# Side-chain swaps in a nanobody modelled against a universal stress protein

The target is a universal stress protein from Actinomycetota, possibly a single domain of it, and the binder is a nanobody (VHH). All structures and effects on binding described here come from computational prediction, and none is measured.

Target sequence: MAAQPKNIIVGFDGSQGAQRALHAAAHLIGYGSTLTVVSVDPNGVRTEPDVLAEARAWLLERLVTASYVRRAGDAANELVTVATELGADLLVVGRRSEDGEPAPGSVSAEVVRRAACNVLVVG

Starting nanobody: EVQLVESGGGLVQAGGSLGLSCSASGLIFSTSTMGWYRQAPGKQREFVARISFLGIKNYADTVKGRFTISRDNAKNTVYLQMNSLKPEDTAVYYCSSQNLNFEEYWGQGTLVTVSS

Predicted structure:
């Protein structure tokens, strides 16, 4: 019970890394778990395409119920804030596997440094 | 019915200061995350600042160090103090709220004009 994450947050921007993170988060859901999918609009601008629609469709096909949160601003700041607000057990984020280097200031690096909860970086 | 009413907009010279407020009704303010967005003519609405129900503040990079968001839960009011204003800050400023179910509500906006 204590080893099973109960309140899982996943960051989703529609990228390949974010999709792997979403898939990993969905596999971690156990009995009584909650999943919240968070998108952060790039550069603080609200854009027409809502990437959460993509995540919603994927999870619905797999009968996974989730909450969906659309934020704007700095991705790391917003993800950490939502994780704190919801008392998350686990924050799941993607990483560019083809990047080749851990760039300082990347969303995954900042989230790992700043989050008060466990962070899973899906490569 | 949730209502968000912005006030404090107006004309101000570059380098000046202006304080905005937003009164909220029809919601549970103490558990609402409050925010400010802005929209210049012909542009998309952009994030300015947010203050969560826990008091966590987040700012757009373009306003950091110049703008301060705050809240007064006793008055159901969120504030945006804008200092060192620039012509590019000219926009309609919208108050927003998001409850614990992540439902969003918006005000009608208040115009801020920064003249050079």

The site on the target comprises a loop (Gly44 to Thr47), a strand (Ser67 to Ala72, followed by Gly73) and a helical face (Glu78, Thr81, Thr84, Glu85 and Leu86). Initially, the nanobody's framework lies along the loop, CDR2 covers much of the helix, and CDR3 reaches the strand and its surroundings. Residues are numbered sequentially along each chain, without an antibody numbering scheme.

Each round applies one or more swaps to the current lead, the best design so far, and is judged against it.

## The helical face and the neighbouring strand

In round 1, the predicted affinity of the S52N+I56E variant comes out far behind that of the starting design. In the binder's CDR2, Ser52 rests against target Glu85, and Ile56 against target Thr81 and Thr84. The variant has no reliable bound arrangement. Asparagine may crowd the helix, and glutamate puts a negative charge near an already acidic surface, but the two effects cannot be separated.

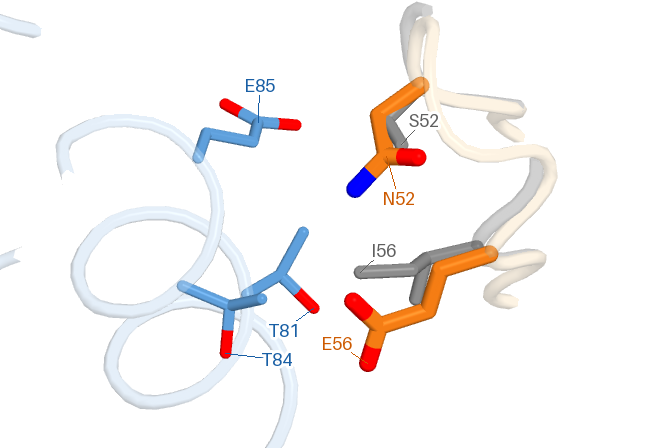
S52N+I56E is laid onto the earlier pose near target Thr81, Thr84 and Glu85, with old side chains in gray, new ones in orange and target residues in blue. The close-ups each come from a single predicted structure, whose polar contacts are dashed; the text follows the consensus of the predictions, so the two can differ.

Round 2 introduces N101I into CDR3, and the outcome for predicted binding is essentially no change. Neither asparagine nor isoleucine makes a lasting contact with the target, so the added hydrophobic surface apparently has nothing to cover. The starting design remains the current lead.

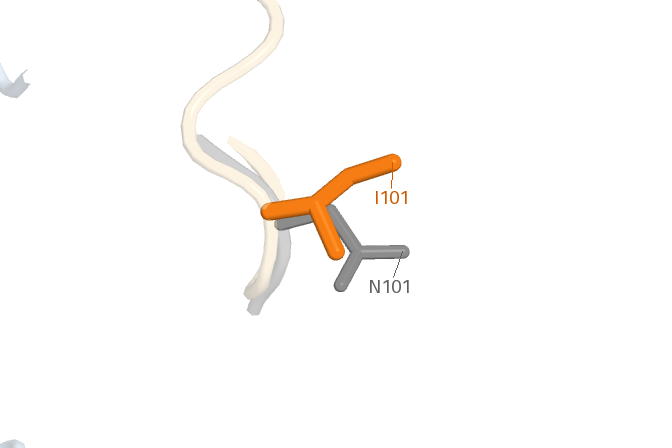
N101I is shown with no target residue close enough to be drawn.

In round 3, S52L pushes predicted binding sharply downward. The binder's small serine sits against target Glu85, whereas with leucine the complex cannot be placed with confidence. A bulky, nonpolar group is probably hard to fit so close to the helix and its carboxylate.

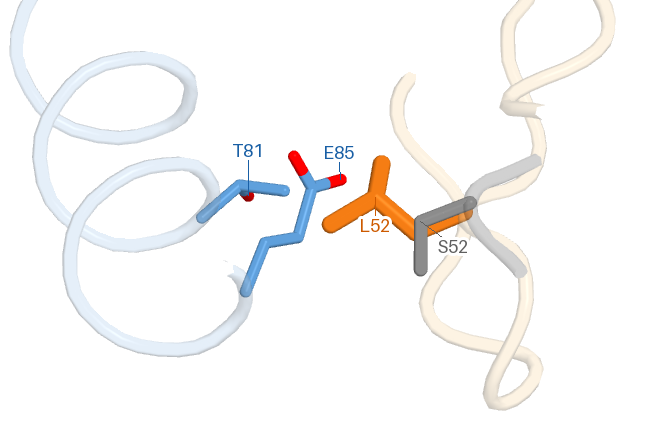
S52L is laid onto the earlier pose beside target Thr81 and Glu85.

In round 4, the I56N+F102L variant falls far behind the current lead in predicted affinity. Binder Ile56 covers target Thr81 and Thr84, while Phe102 in CDR3 lies against target Val69 and Leu86. No dependable pose remains after the swaps. Asparagine is less suited to covering the threonine methyl groups, and leucine reshapes a second contact, so either could be responsible.

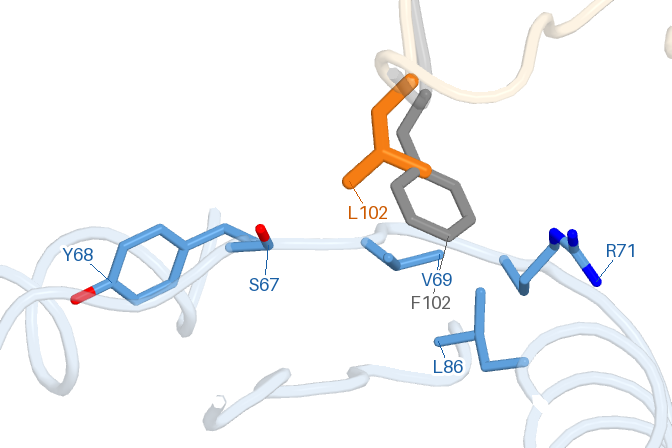
F102L is laid onto the earlier pose among target Ser67, Tyr68, Val69, Arg71 and Leu86.

Round 5 makes the swap F102G, and the outcome for predicted binding is a large improvement. The ring's contact with target Val69 and Leu86 disappears, and glycine only grazes Tyr68 and Val69. Elsewhere, binder Gln98 gains a hydrogen bond to the backbone of target Arg70, and binder Trp106 settles against target Arg46. Binder Phe47 and Asn58 lose close contact with target Gly73 and Glu78, respectively.

The benefit seems to be indirect: glycine may let CDR3 adopt a shape that seats its neighbours better. F102G is carried forward in the current lead.

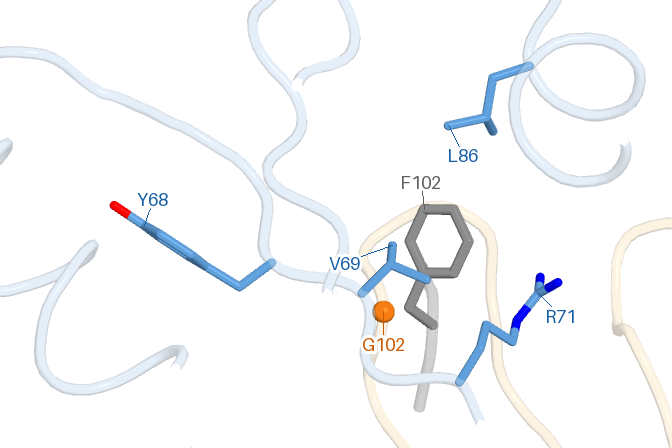
F102G is shown near target Tyr68, Val69, Arg71 and Leu86.

## CDR2 and CDR3 around Glu78, Glu85 and Val69

In round 6, F53K drives predicted binding steeply downward. The ring of binder Phe53 lies against target Glu85, and the lysine variant finds no well-defined position on the target. Although lysine could in principle pair with the glutamate, the broad, rigid ring appears to be more useful here than an opposite charge on a flexible chain.

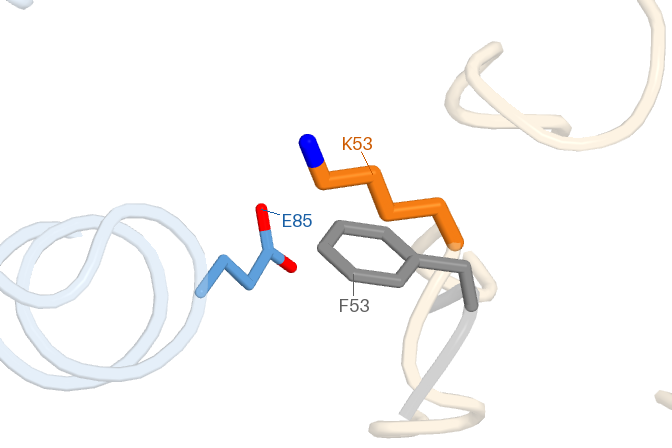
F53K is shown beside target Glu85.

In round 7, the computed affinity of R50K+L54I comes out far behind the current lead's. In CDR2, binder Arg50 forms a salt bridge with target Glu78, hydrogen-bonds to the backbone of Ala72 and lies against Arg71 despite their like charges. Binder Leu54 touches target Thr84. Both swaps are conservative, yet the pose becomes uncertain. Lysine lacks arginine's flat, hydrogen-bonding guanidinium group, and isoleucine branches closer to the backbone than leucine. Either difference might matter.

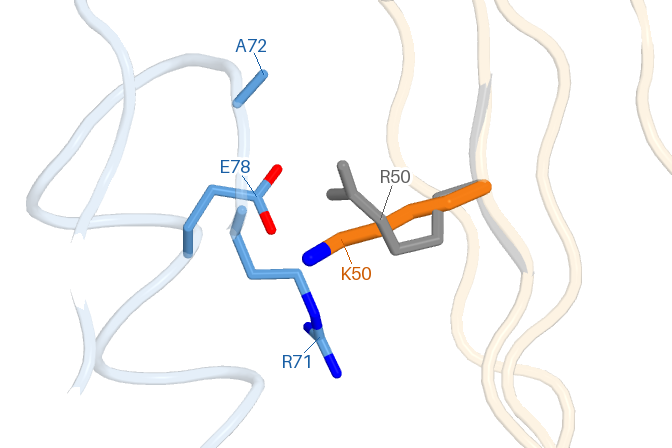
R50K is laid onto the earlier pose near target Arg71, Ala72 and Glu78.

Round 8 brings in I56Y, and the result is a large decline in predicted binding. Isoleucine's contact with target Thr81 and Thr84 gives way to an unreliable complex. The long aromatic side chain probably fits this patch poorly. Together with the paired swaps to glutamate and asparagine, this suggests a preference for a compact aliphatic shape.

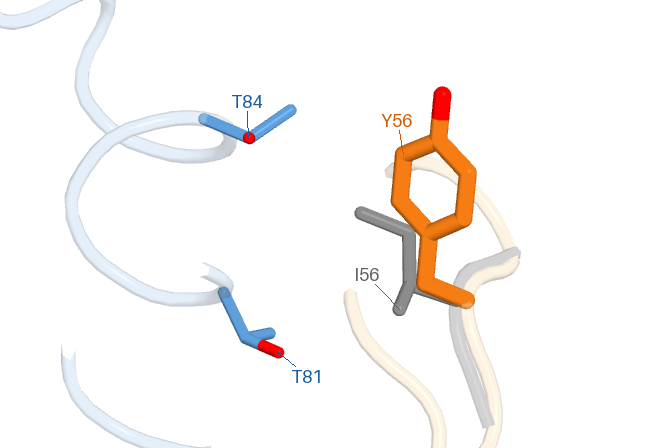
I56Y is laid onto the earlier pose against target Thr81 and Thr84.

In round 9, G102S sends expected binding far downward. Binder Gly102 only brushes target Tyr68 and Val69, yet even serine leaves the nanobody without a convincing placement. Size alone cannot be the reason, since the starting design accommodates phenylalanine. Glycine's backbone freedom may matter, but the contacts do not explain why serine fares so poorly.

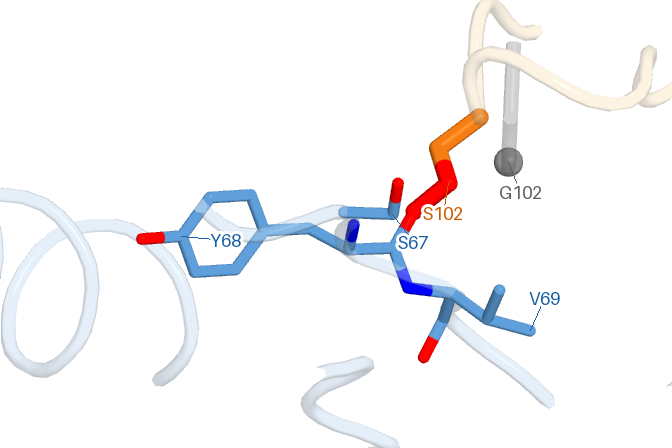
G102S is shown near target Ser67, Tyr68 and Val69.

In round 10, the N58G variant trails the current lead by a wide margin in predicted affinity. At this stage, Asn58 in the binder's CDR2 hydrogen-bonds to target Asn77 and Thr81. Glycine has no side chain to make these bonds, and the pose is no longer dependable. The swap probably removes a polar anchor on the helix and may also loosen the binder's own backbone.

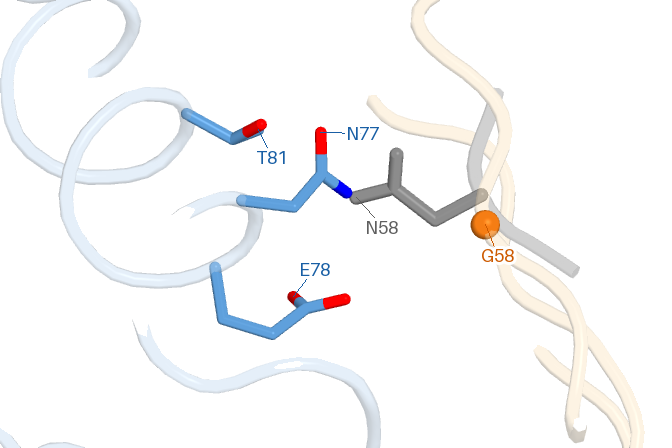
N58G is shown beside target Asn77, Glu78 and Thr81.

## The charged patches at Arg71, Glu78 and Arg46

Round 11 combines R50L+G102R, and the outcome for modelled binding is a steep decline. Leucine can replace neither the salt bridge from binder Arg50 to target Glu78 nor its hydrogen bond to Ala72. Meanwhile, a long, charged side chain replaces the glycine that skims target Tyr68 and Val69. No trustworthy complex emerges, and the loss cannot be assigned to one swap.

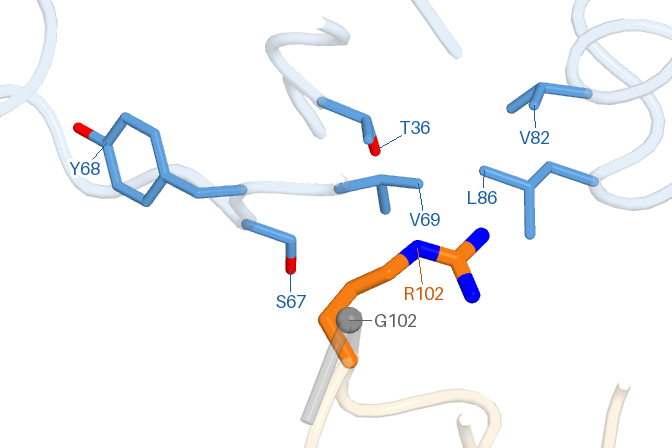
G102R is laid onto the earlier pose near target residues including Ser67, Tyr68, Val69 and Leu86.

In round 12, R50E pushes predicted binding strongly downward. Binder Arg50 sits close to the positive charge of target Arg71, so reversing its charge might seem attractive. However, glutamate would also turn the salt bridge with target Glu78 into a repulsion. The variant has no secure pose, which suggests that Arg50's favourable interactions outweigh the cost of its like-charged neighbour.

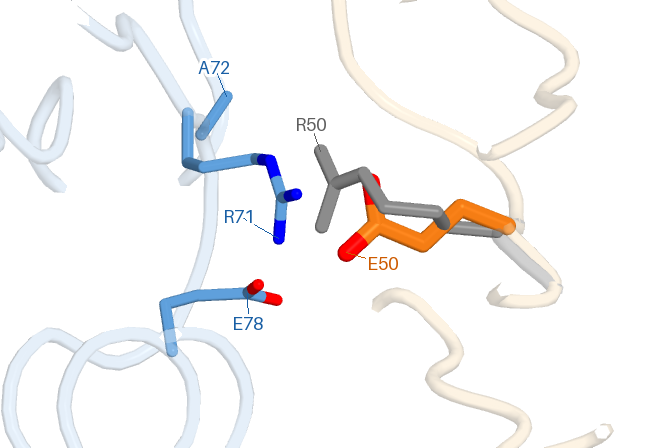
R50E is laid onto the earlier pose near target Arg71, Ala72 and Glu78.

In round 13, the predicted affinity of R50Q likewise comes out far behind. Glutamine can donate hydrogen bonds and would not repel target Arg71, but it is shorter than arginine and cannot form a salt bridge with target Glu78. The placement is again uncertain. Taken together, the variants at binder position 50 point to a need for arginine's combination of reach, charge and shape, although the lysine and leucine variants each carry a second swap.

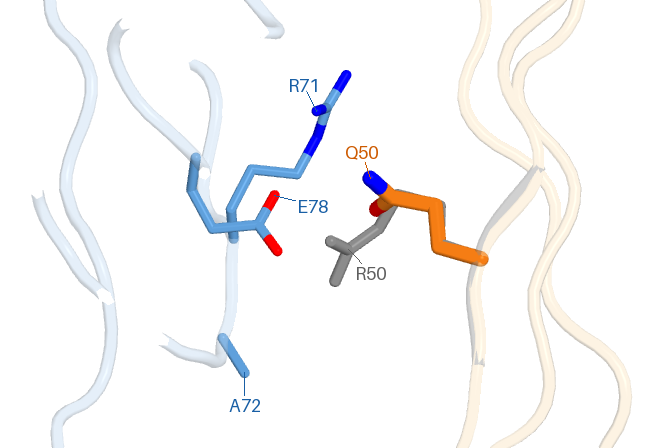
R50Q is laid onto the earlier pose near target Arg71, Ala72 and Glu78.

Round 14 introduces E104M, and the outcome for predicted binding is a large decline. Glu104 in the binder's CDR3 forms a salt bridge with target Arg46. Methionine has a similar length but no charge, and the variant lacks a reliable bound position. The ion pair probably helps to fasten CDR3 to the target loop.

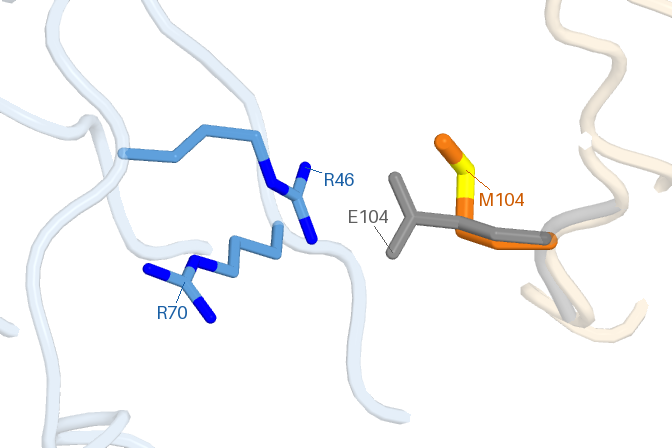
E104M is shown near target Arg46 and Arg70.

## The margins of the helix and strand

In round 15, S52G+N101I moves predicted binding upward. Binder position 52 goes from resting against target Glu85 to only grazing it, while position 101 brushes target Ser67 and Tyr68 both before and after. Glycine may give CDR2 more room beside the helix, consistent with the poor results for leucine and the asparagine-containing variant.

The neutral result for N101I in round 2 hints that S52G matters more, but that round still had Phe102, so the credit remains shared. Both swaps enter the current lead.

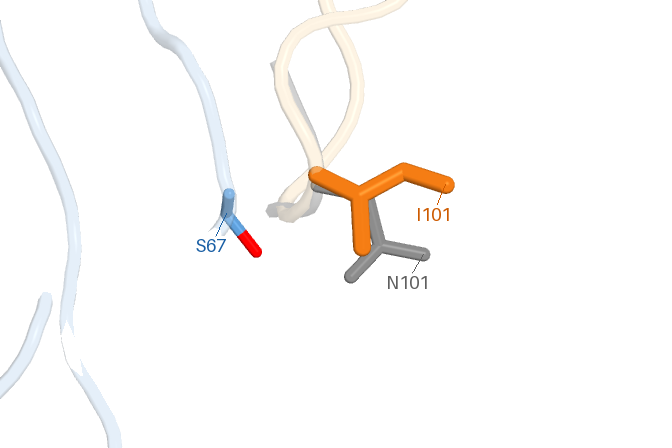
N101I is shown beside target Ser67.

In round 16, the T33S variant comes out ahead of the current lead in predicted affinity. Thr33 in the binder's CDR1 makes marginal contact with target Arg71 and Glu85, and serine keeps only the light touch on Arg71. Removing the methyl group may ease the local fit, though such faint contacts do not establish a cause. T33S is retained.

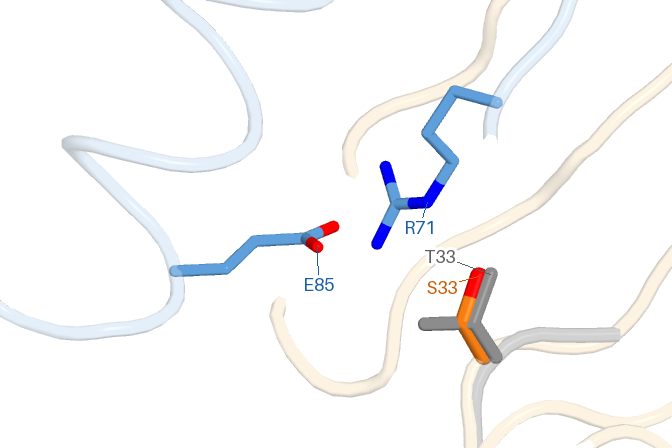
T33S is shown near target Arg71 and Glu85.

Round 17 pairs I56V+G102R, and the result is a severe decline in predicted binding. Valine offers less surface than binder Ile56 for covering target Thr81 and Thr84, and arginine displaces the glycine next to target Tyr68 and Val69. The complex cannot be positioned reliably. Both positions are sensitive in earlier single swaps, so either may contribute, and neither swap is kept.

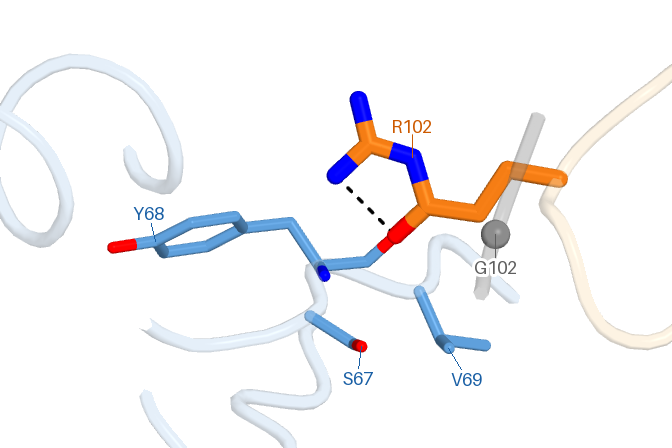
G102R is shown near target Ser67, Tyr68 and Val69.

## The interface as a whole

The best design is the round 16 lead, which carries T33S+S52G+N101I+F102G. Its predicted binding is far better than that of the starting nanobody, and its interface is modelled with confidence.

Final nanobody: EVQLVESGGGLVQAGGSLGLSCSASGLIFSTSSMGWYRQAPGKQREFVARIGFLGIKNYADTVKGRFTISRDNAKNTVYLQMNSLKPEDTAVYYCSSQNLIGEEYWGQGTLVTVSS

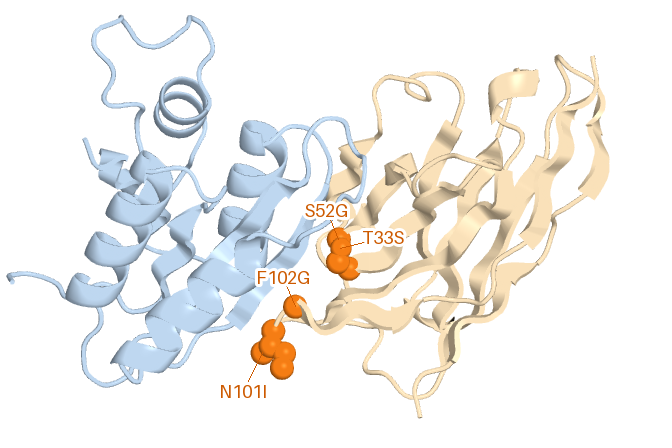
The final complex is shown with the target in pale blue, the binder in pale orange and the side chains that differ from the start as orange spheres.

Along the target helix, the predictions favor keeping the binder's CDR2 contacts: an aromatic ring at 53 against Glu85, isoleucine at 56 over Thr81 and Thr84, and asparagine at 58, which in the final model hydrogen-bonds to Glu78 and Thr81. Binder Leu54 also covers this face, although it is never swapped alone.

The predictions also favor two charge pairs, binder Arg50 with target Glu78 and binder Glu104 with target Arg46. Other contacts are present but untested. Binder Gln98 hydrogen-bonds to target Arg70 and Arg71, while framework residues Tyr37, Gln44, Arg45, Phe47 and Trp106 hold the target loop, partly through backbone hydrogen bonds.

Beside these anchors, the predictions favor very small residues: glycine at binder position 102, serine at 33 and, less certainly, glycine at 52. Position 101 accepts either asparagine or isoleucine. The changes to avoid are neutralising or reversing the salt bridges, removing the amide at 58, replacing the ring at 53 with lysine, adding bulk at 52 or 56, and giving up glycine at 102, even for serine.